Reshaping a minibinder against an Arachis FAR1-RELATED SEQUENCE 6-like protein

The starting design is an 88-residue minibinder that lays its first and third helices across strands of the target and the helices and loops beside them. The target is protein FAR1-RELATED SEQUENCE 6-like from Arachis, possibly a single domain of it. All structures and binding outcomes here are computed, and none is measured.

Target sequence: MDFSENNVRNYITTKLRSINVNANVKKMLNYFMRMKEINPNFFYAINIDDDYKFSYALWLDIRCRASYEYYRDVVSFDTTYRTNKHGLPFASFVSVNHYGKSTLLSCALLRNEKIPSFEWVFTQWVKCMGTAPQGIITDKCKTMFGAIRKALSHTHHR

Starting design: MSSSSSSSDEFKEFLATIRRAIEFFIFFSNDDDDDDDDDDDDEILEELEELLDEAKEMVEKYKNNGSDDDIAFDDAFKLYRRFLKVLR

Modelled complex:
Amino acid sequence: MDFSENNVRNYITTKLRSINVNANVKKMLNYFMRMKEINPNFFYAINIDDDYKFSYALWLDIRCRASYEYYRDVVSFDTTYRTNKHGLPFASFVSVNHYGKSTLLSCALLRNEKIPSFEWVFTQWVKCMGTAPQGIITDKCKTMFGAIRKALSHTHHR
Amino acid sequence: MSSSSSSSDEFKEFLATIRRAIEFFIFFSNDDDDDDDDDDDDEILEELEELLDEAKEMVEKYKNNGSDDDIAFDDAFKLYRRFLKVLR
């Protein structure tokens, strides 16, 4: 954990206390704050736009950093979109350890599947994990290529 | 200070991450009276609750055994894939 991540969270938190913040965003923030009170290893980052509406969220258990630091070969990033009534894409970061076992590293919720959404999530995720993966696997279109080139410029994309 | 955790500790963290993802969607999807609930939303919520119960059972199943971690990780990831299919 370093100061830059805390500064980003503090700024977002201050903006989220505005009276204009959407009720769903306030509900999400309350949930994340409760999870962090229960587990000090719970990490989250949330962003809202200039209209005070939800943009992006990322969450994980920071203890996964230790495993990731040893096995940061390839990370799979996939989105699914179908079933929440808000229509927000859900994304997951999955890694495979040396024994061939898949592990879930992180989750994210995005407002859409466009370049800025993926750029934000990749940037925040790398800040939290401390380093970019050596490779990333996605099953998504040219939009994800654009975000990866900007946010993970030294990562091999497949 | 970060330290090498045992396989049992790593499994517990992995399963907790899965459980939180499921709980998030139960909490986030189970909101508000502004819009009418759809029957499809109720089915999805019901499936998420079942997956959460299974995740809780896995915590107890593997909590004290120190059993074969390969099987535990496989079971947990299969549960996560079922969760993703619910969202799909």
């Amino acid at each position: 954990m370093d100061f830059s991540e805390n500064n980003v969270r503090n700024y977002i938190t201050t903006k989220l206390r505005s009276i204009n913040v959407n009720a769903n965003v306030k509900k999400m923030l309350n949930y994340f704050m409760r999870m962090k009170e229960i587990n000090p290893n719970f990490f989250y980052a949330i962003n809202i736009d200039d209209d005070y509406k939800f943009s992006y969220a990322l969450w994980l258990d920071i203890r996964c950093r230790a495993s990731y630091e040893y096995y940061r070969d390839v990370v799979s990033f996939d989105t699914t979109y179908r079933t929440n009534k808000h229509g927000l894409p859900f994304a997951s970061f999955v890694s495979v350890n040396h024994y061939g076992k898949s592990t879930l590293l992180s989750c994210a919720l995005l407002r859409n599947e466009k370049i800025p959404s993926f750029e934000w999530v990749f940037t925040q995720w790398v800040k939290c994990m401390g380093t970019a993966p050596q490779g990333i696997i996605t099953d998504k279109c040219k939009t994800m290529f654009g975000a990866i080139r900007k946010a993970l410029s030294h990562t091999h994309h497949r | 200070m970060s330290s090498s955790s045992s396989s049992s500790d790593e499994f517990k963290e992995f399963l907790a991450t899965i459980r939180r993802a499921i709980e998030f969607f139960i909490f986030f999807s189970n909101d508000d009276d502004d819009d009418d609930d759809d029957d499809d939303d109720d089915e999805i919520l019901e499936e998420l609750e079942e997956l959460l119960d299974e995740a809780k059972e896995m915590v107890e199943k593997y909590k004290n055994n120190g059993s074969d971690d390969d099987i535990a990780f496989d079971d947990a990831f299969k549960l996560y894939r079922r969760f993703l299919k619910v969202l799909r």

The binder's first helix presents Phe14, Phe24, Phe25, Phe27 and Phe28 to a largely hydrophobic surface. Its third helix runs from target Lys101 toward target Phe90. Each variant below makes swaps in the binder and is compared with the running best, initially the starting design.

The first variant combines Glu10Asp and Arg88Trp. Glu10, on the first helix, hydrogen-bonds to target Ser67, while the terminal Arg88 only grazes target Thr80 and Arg82. The prediction flags the pair as probably looser than the running best. No reliable bound arrangement emerges. The shorter aspartate may fall short of the serine, or the tryptophan may be hard to accommodate.

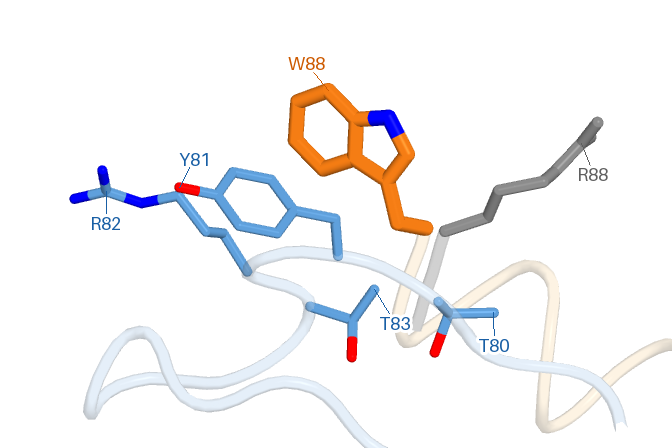
Arg88Trp beside target Thr80, Arg82 and Thr83, with the old side chain gray, the new one orange and target residues blue. Here and below, any dashes link polar atoms that lie close in one sampled model; the text follows the consensus of the predictions, so the two can differ.

Thr17Tyr and Phe24Met both alter the first helix. Thr17 rests on target Leu104, and Phe24 sits among target Met28, Tyr31, Phe32, Trp59 and Leu109. The computed consequence for complex formation is a large loss, and the binder's placement becomes uncertain. Crowding at position 17 and removal of a ring from an aromatic pocket are both plausible causes.

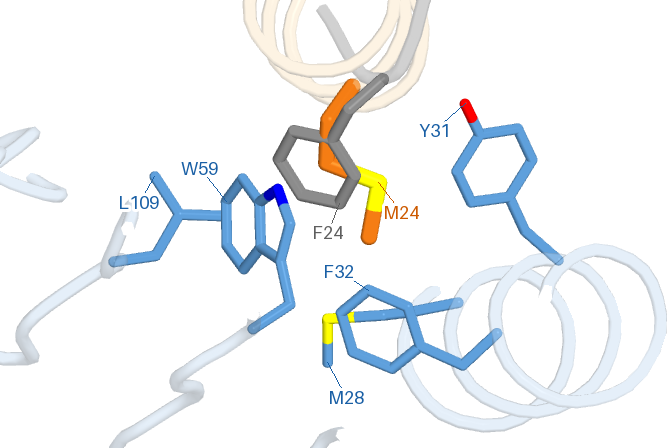
Phe24Met among target Met28, Tyr31, Phe32, Trp59 and Leu109.

On the third helix, Phe77Thr comes with Leu87Tyr. Phe77 touches target Val94 and Ser102, while Leu87 meets target Phe90 and shares a backbone hydrogen bond with target Thr83. If tested, this variant is expected to come out far behind the running best. It has no dependable pose. Small, polar threonine may cover the valine poorly, but this pair cannot separate the two effects.

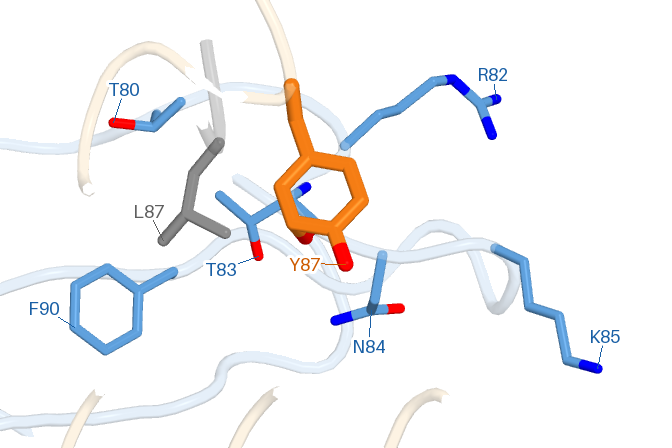
Leu87Tyr near target Thr83, Asn84 and Phe90.

The next swaps are Asp32Val and Tyr80Arg. Asp32 lies in a loop without a lasting target partner, whereas Tyr80, on the third helix, lies against target Leu104 and hydrogen-bonds to target Ser92. Predicted binding is much looser, with no trustworthy placement. Burying a charge against the target's strands seems the likelier problem, though the loop swap may contribute.

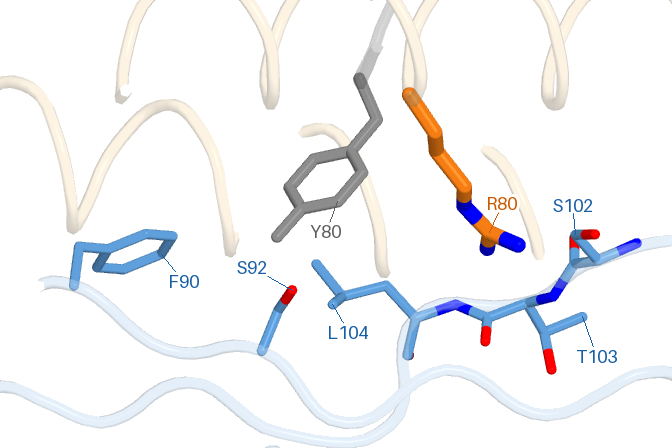
Tyr80Arg laid onto the earlier design's pose, near target Phe90, Ser92 and Leu104.

Arg20Tyr changes a first-helix residue that touches target Asn39 and Phe42 and forms a salt bridge with target Asp61, close to the like charge of target Arg63. The modelled consequence is a large gain, and this variant becomes the running best. Tyr20 nestles against target Met35, Phe42, Leu60 and Asp61 and hydrogen-bonds to target Asn39. Better hydrophobic burial and relief of charge repulsion probably outweigh the lost salt bridge.

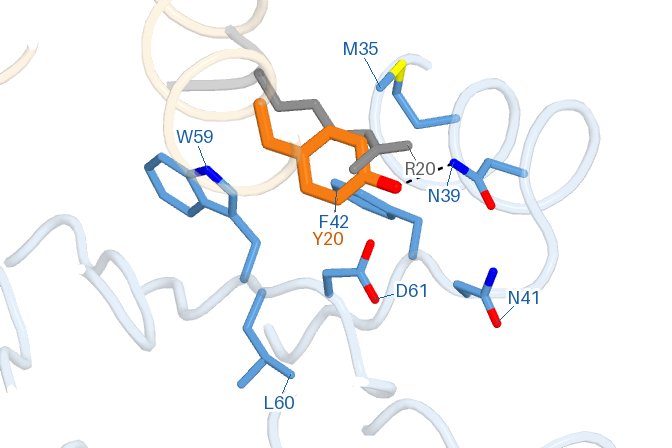
Arg20Tyr among target Met35, Asn39, Phe42, Leu60 and Asp61.

Phe77Leu replaces the ring lying against target Val94 and Ser102. In a test, the prediction says, it should come out about level with the running best, so it is not kept. Leu77 retains only the serine contact. Elsewhere, binder Glu10 gains a hydrogen bond to target Asn97, and binder Asp74 stops packing against target Lys101. A smaller hydrophobic side chain appears sufficient here.

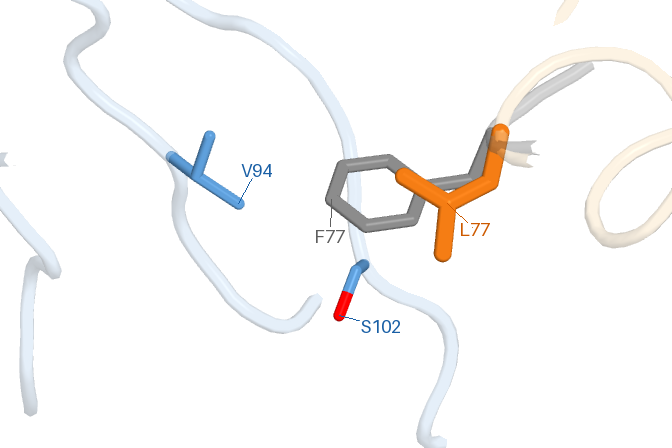
Phe77Leu beside target Val94 and Ser102.

Ala16Ser is paired with Tyr80Gly. Ala16, on the first helix, just brushes target Asp61 and Arg63, while Tyr80 covers target Ser92 and Leu104. The calculation flags this pair as probably far looser, and yields no convincing pose. Glycine removes the ring and tends to destabilize helices, making it the stronger suspect, although the serine is not tried alone.

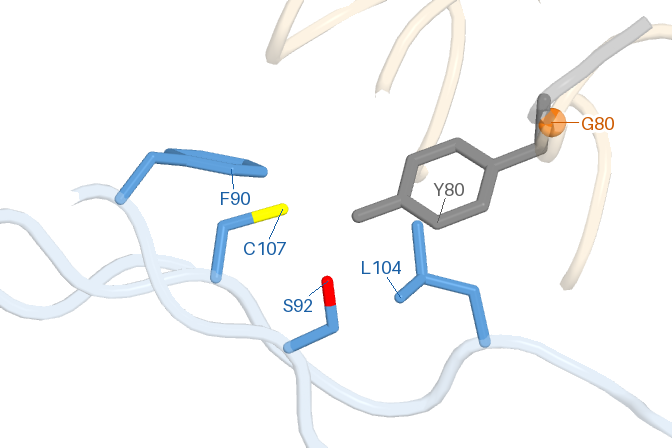
Tyr80Gly laid onto the earlier design's pose, near target Phe90, Ser92, Leu104 and Cys107.

Another variant joins Glu23Leu with Phe77Tyr. Glu23, on the first helix, has a backbone hydrogen bond with target Tyr31, and Phe77 meets target Val94 and Ser102. The predicted effect on complex formation is a loss. Leu23 reaches target Tyr31 and Met35, but Tyr77 leaves the valine and binder Phe73 loses target Thr103. The added hydroxyl may unsettle the third helix, though either swap could be responsible.

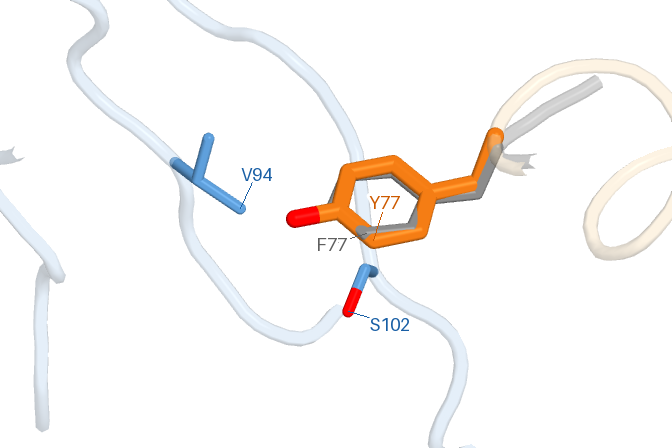
Phe77Tyr beside target Val94 and Ser102.

Phe24Trp enlarges the ring in the pocket of target Met28, Tyr31, Phe32, Trp59 and Leu109. If tested, it is expected to finish far behind the running best. Trp24 keeps most of these neighbours but loses target Trp59, while binder Ala21 and Asp32 newly touch target Phe90 and Lys85, respectively. These modest changes hardly explain so large a drop, but the pocket may be too tight for tryptophan.

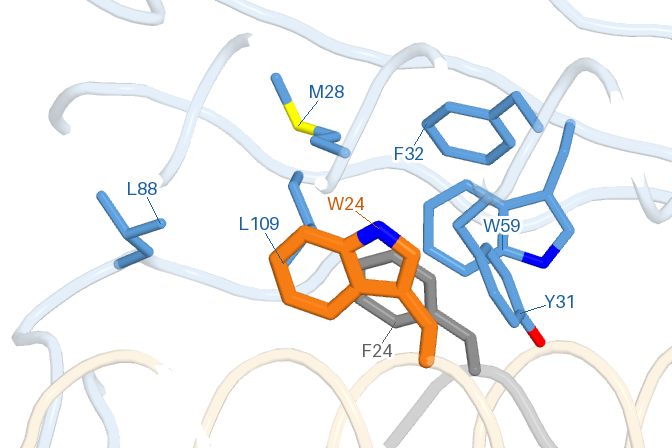
Phe24Trp among target Met28, Tyr31, Phe32, Trp59 and Leu109.

Ile44Glu puts a charge on the second helix, at a position with no consistent target contact. Its computed binding is probably indistinguishable from that of the running best, and Ile44 stays. Glu44 forms a salt bridge with target Arg82, and binder Asp69 gains packing and a hydrogen bond with target Tyr99. Such polar contacts may only repay the cost of displacing water.

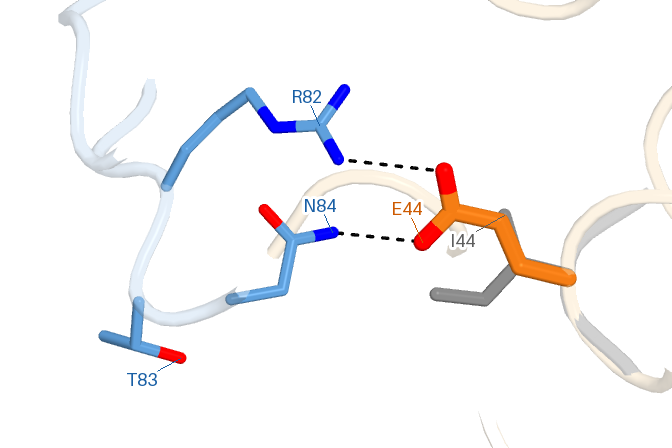
Ile44Glu near target Arg82, Thr83 and Asn84.

Asp35Asn neutralizes a loop residue with no regular partner on the target. The modelled consequence is no real difference, and the swap is left behind. Asn35 likewise stays clear, which probably explains the result. Small shifts occur elsewhere: binder Ala16 meets target Asp61, and target Tyr99 trades contact with binder Ser7 for binder Asp69.

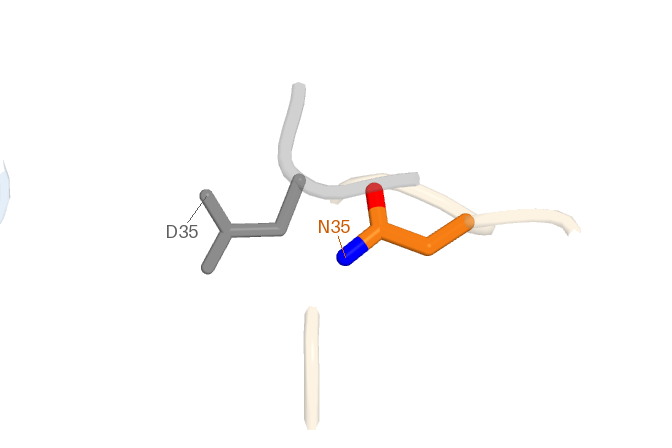
Asp35Asn with the old binder laid onto the new pose and no target residue close enough to draw.

Tyr20Lys exchanges the ring that contacts target Met35, Asn39, Phe42, Leu60 and Asp61 for a flexible, positive side chain. By prediction, it should fall far behind the running best, and no credible pose remains. Both lysine and arginine fare much worse than tyrosine here, suggesting that this site values a neutral ring above a charge partner for target Asp61.

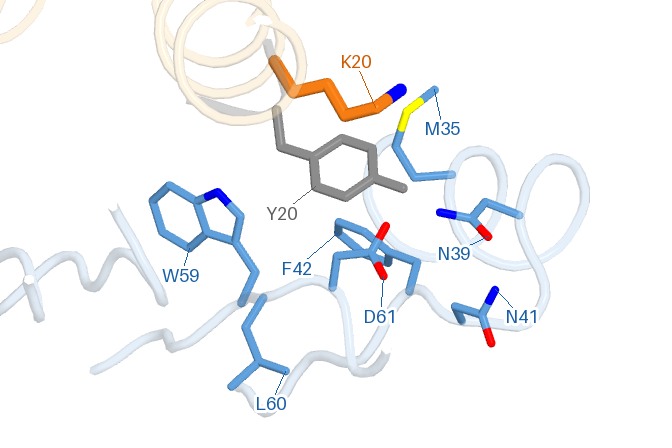
Tyr20Lys among target Met35, Asn39, Phe42, Leu60 and Asp61.

Thr17Tyr now comes with Asp74Pro. Thr17 touches target Leu104, and Asp74, on the third helix, forms a salt bridge with target Lys101. The prediction flags the pair as probably much looser, with the binder's position unresolved. Proline may disrupt the helix, and tyrosine may be too bulky at 17. Both variants carrying Tyr17 do poorly, but neither isolates it.

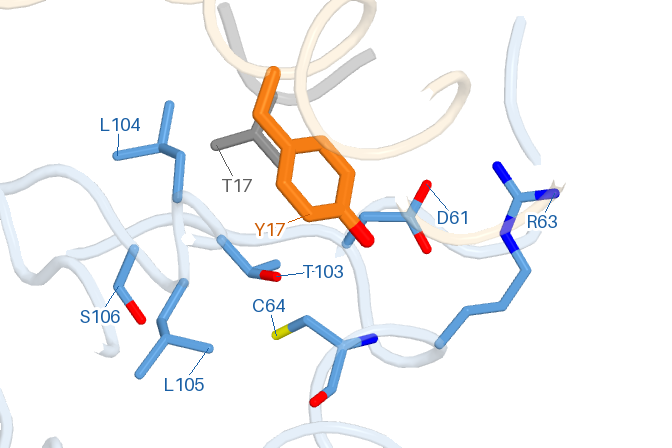
Thr17Tyr near target Asp61, Cys64, Leu104 and Leu105.

Glu13Val and Thr17Gln lie a turn apart on the first helix, where Glu13 leans on target Arg63 and Thr17 on target Leu104. The computed consequence is a gain, and both join Tyr20 in the running best. Val13 contacts target Asp61, Arg63 and Cys64. Gln17 touches target Leu60, Asp61 and Leu104 and hydrogen-bonds to the backbone of target Asp61 and Leu105.

Glutamine is slender and flexible, and its amide can both donate and accept hydrogen bonds, which plausibly suits this stretch of backbone. The credit belongs to the pair, however. The predicted gain comes even though binder Asp74 loses its salt bridge to target Lys101 and binder Ser7 leaves target Tyr99.

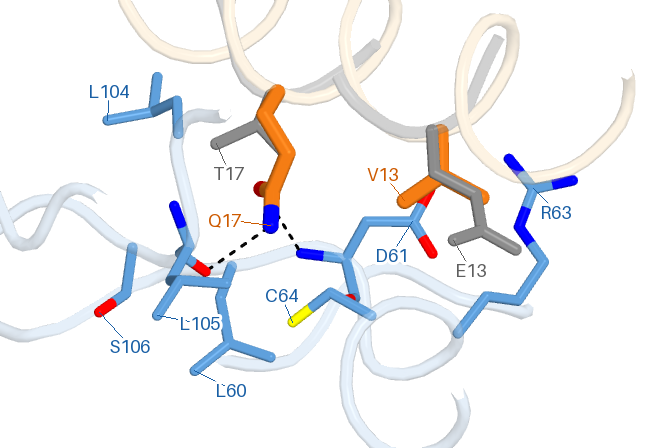
Thr17Gln and Glu13Val beside target Leu60, Asp61, Arg63, Cys64, Leu104 and Leu105.

Phe28Leu trims a first-helix residue that now touches target Asn84, His86 and Leu109. If tested, it is expected to come out roughly level with the running best, so Phe28 remains. Leu28 holds only the histidine contact, and binder Glu10 slips off target Ser67. The extra reach of the ring seems to add little.

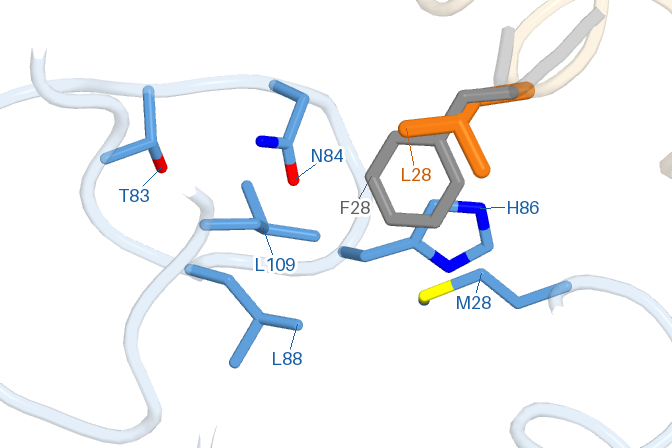
Phe28Leu near target Asn84, His86 and Leu109.

Tyr80Phe removes the hydroxyl from the residue that hydrogen-bonds to target Ser92 and rests on target Leu104. Modelled binding is probably indistinguishable from that of the running best, which keeps Tyr80. Phe80 lies against both residues without the hydrogen bond. Alongside the arginine and glycine variants, this suggests that the ring is the useful part.

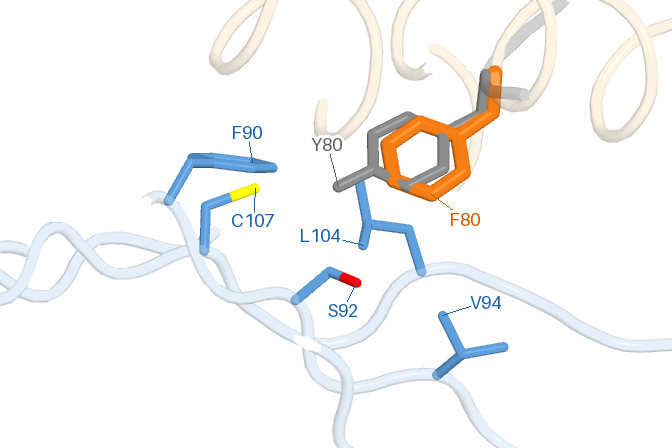
Tyr80Phe near target Phe90, Ser92, Val94 and Leu104.

Glu10Phe and Leu84Lys alter the first and third helices, where Glu10 touches target Ser67 and Leu84 target Phe90. The predicted result for the complex is a loss. Phe10 spreads over target Ala66, Ser67 and Tyr70, and Lys84 forms a salt bridge with target Asp78. Meanwhile, binder Phe73, Phe77 and Tyr80 lose packing against target Thr103, Val94 and Ser92, respectively. The new contacts apparently fail to offset a less snug third helix, which either swap might cause.

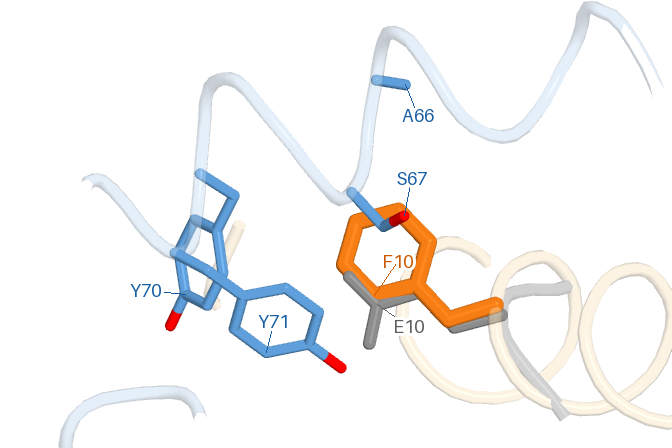
Glu10Phe beside target Ala66, Ser67, Tyr70 and Tyr71.

Leu87Tyr, on its own this time, replaces a leucine resting on target Phe90. The calculation says it should come out about level with the running best, and it is not adopted. Tyr87 trades that contact for target Thr83 and Asn84, with a backbone hydrogen bond to the threonine, apparently an even exchange. This points toward Phe77Thr as the trouble in their earlier pairing, although the surrounding design has since changed.

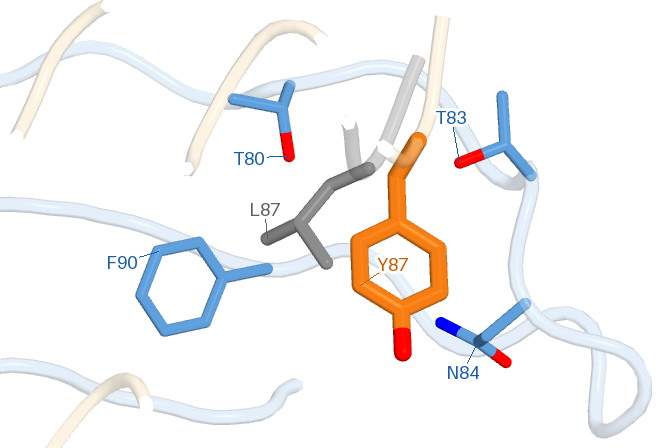
Leu87Tyr near target Thr80, Thr83, Asn84 and Phe90.

The best design overall carries Glu13Val, Thr17Gln and Arg20Tyr. It is predicted to bind far better than the start, with a confidently modelled interface.

Final design: MSSSSSSSDEFKVFLAQIRYAIEFFIFFSNDDDDDDDDDDDDEILEELEELLDEAKEMVEKYKNNGSDDDIAFDDAFKLYRRFLKVLR

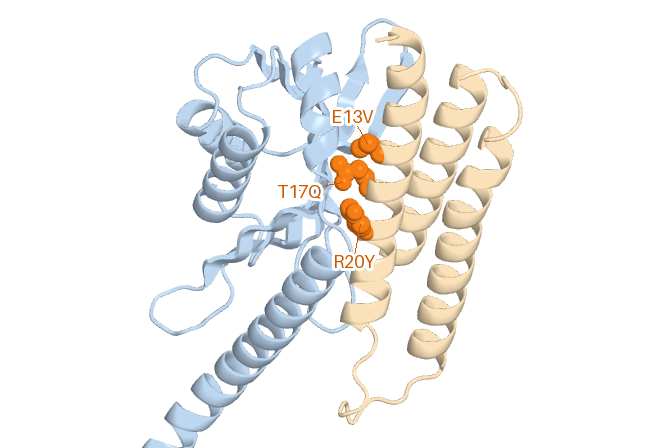
The whole final complex, with the target pale blue, the binder pale orange and the side chains changed by Glu13Val, Thr17Gln and Arg20Tyr as orange spheres.

The predictions favor a binder anchored by its first helix. The clearest preferences are tyrosine at 20, against target Met35, Phe42 and Leu60, and phenylalanine at 24, in the pocket lined by target Tyr31, Phe32 and Trp59. Valine at 13 and glutamine at 17 are favored together, supplying compact packing and hydrogen bonds to the target's backbone. Binder Phe14, Phe25, Phe27, Phe73 and Phe83 also line the interface, though none is varied.

On the third helix, the predictions favor hydrophobic cover for the target's strands: phenylalanine or leucine at 77, tyrosine or phenylalanine at 80, and probably leucine at 84. Leucine at 28 and tyrosine at 87 are tolerated, and an added salt bridge from position 44 brings no evident benefit. The predictions argue most directly against a positive charge at 20 and tryptophan at 24. Less certainly, because the evidence comes from paired swaps, they discourage tyrosine at 17, methionine at 24, proline at 74, hydroxyl-bearing residues at 77, glycine or arginine at 80, and lysine at 84.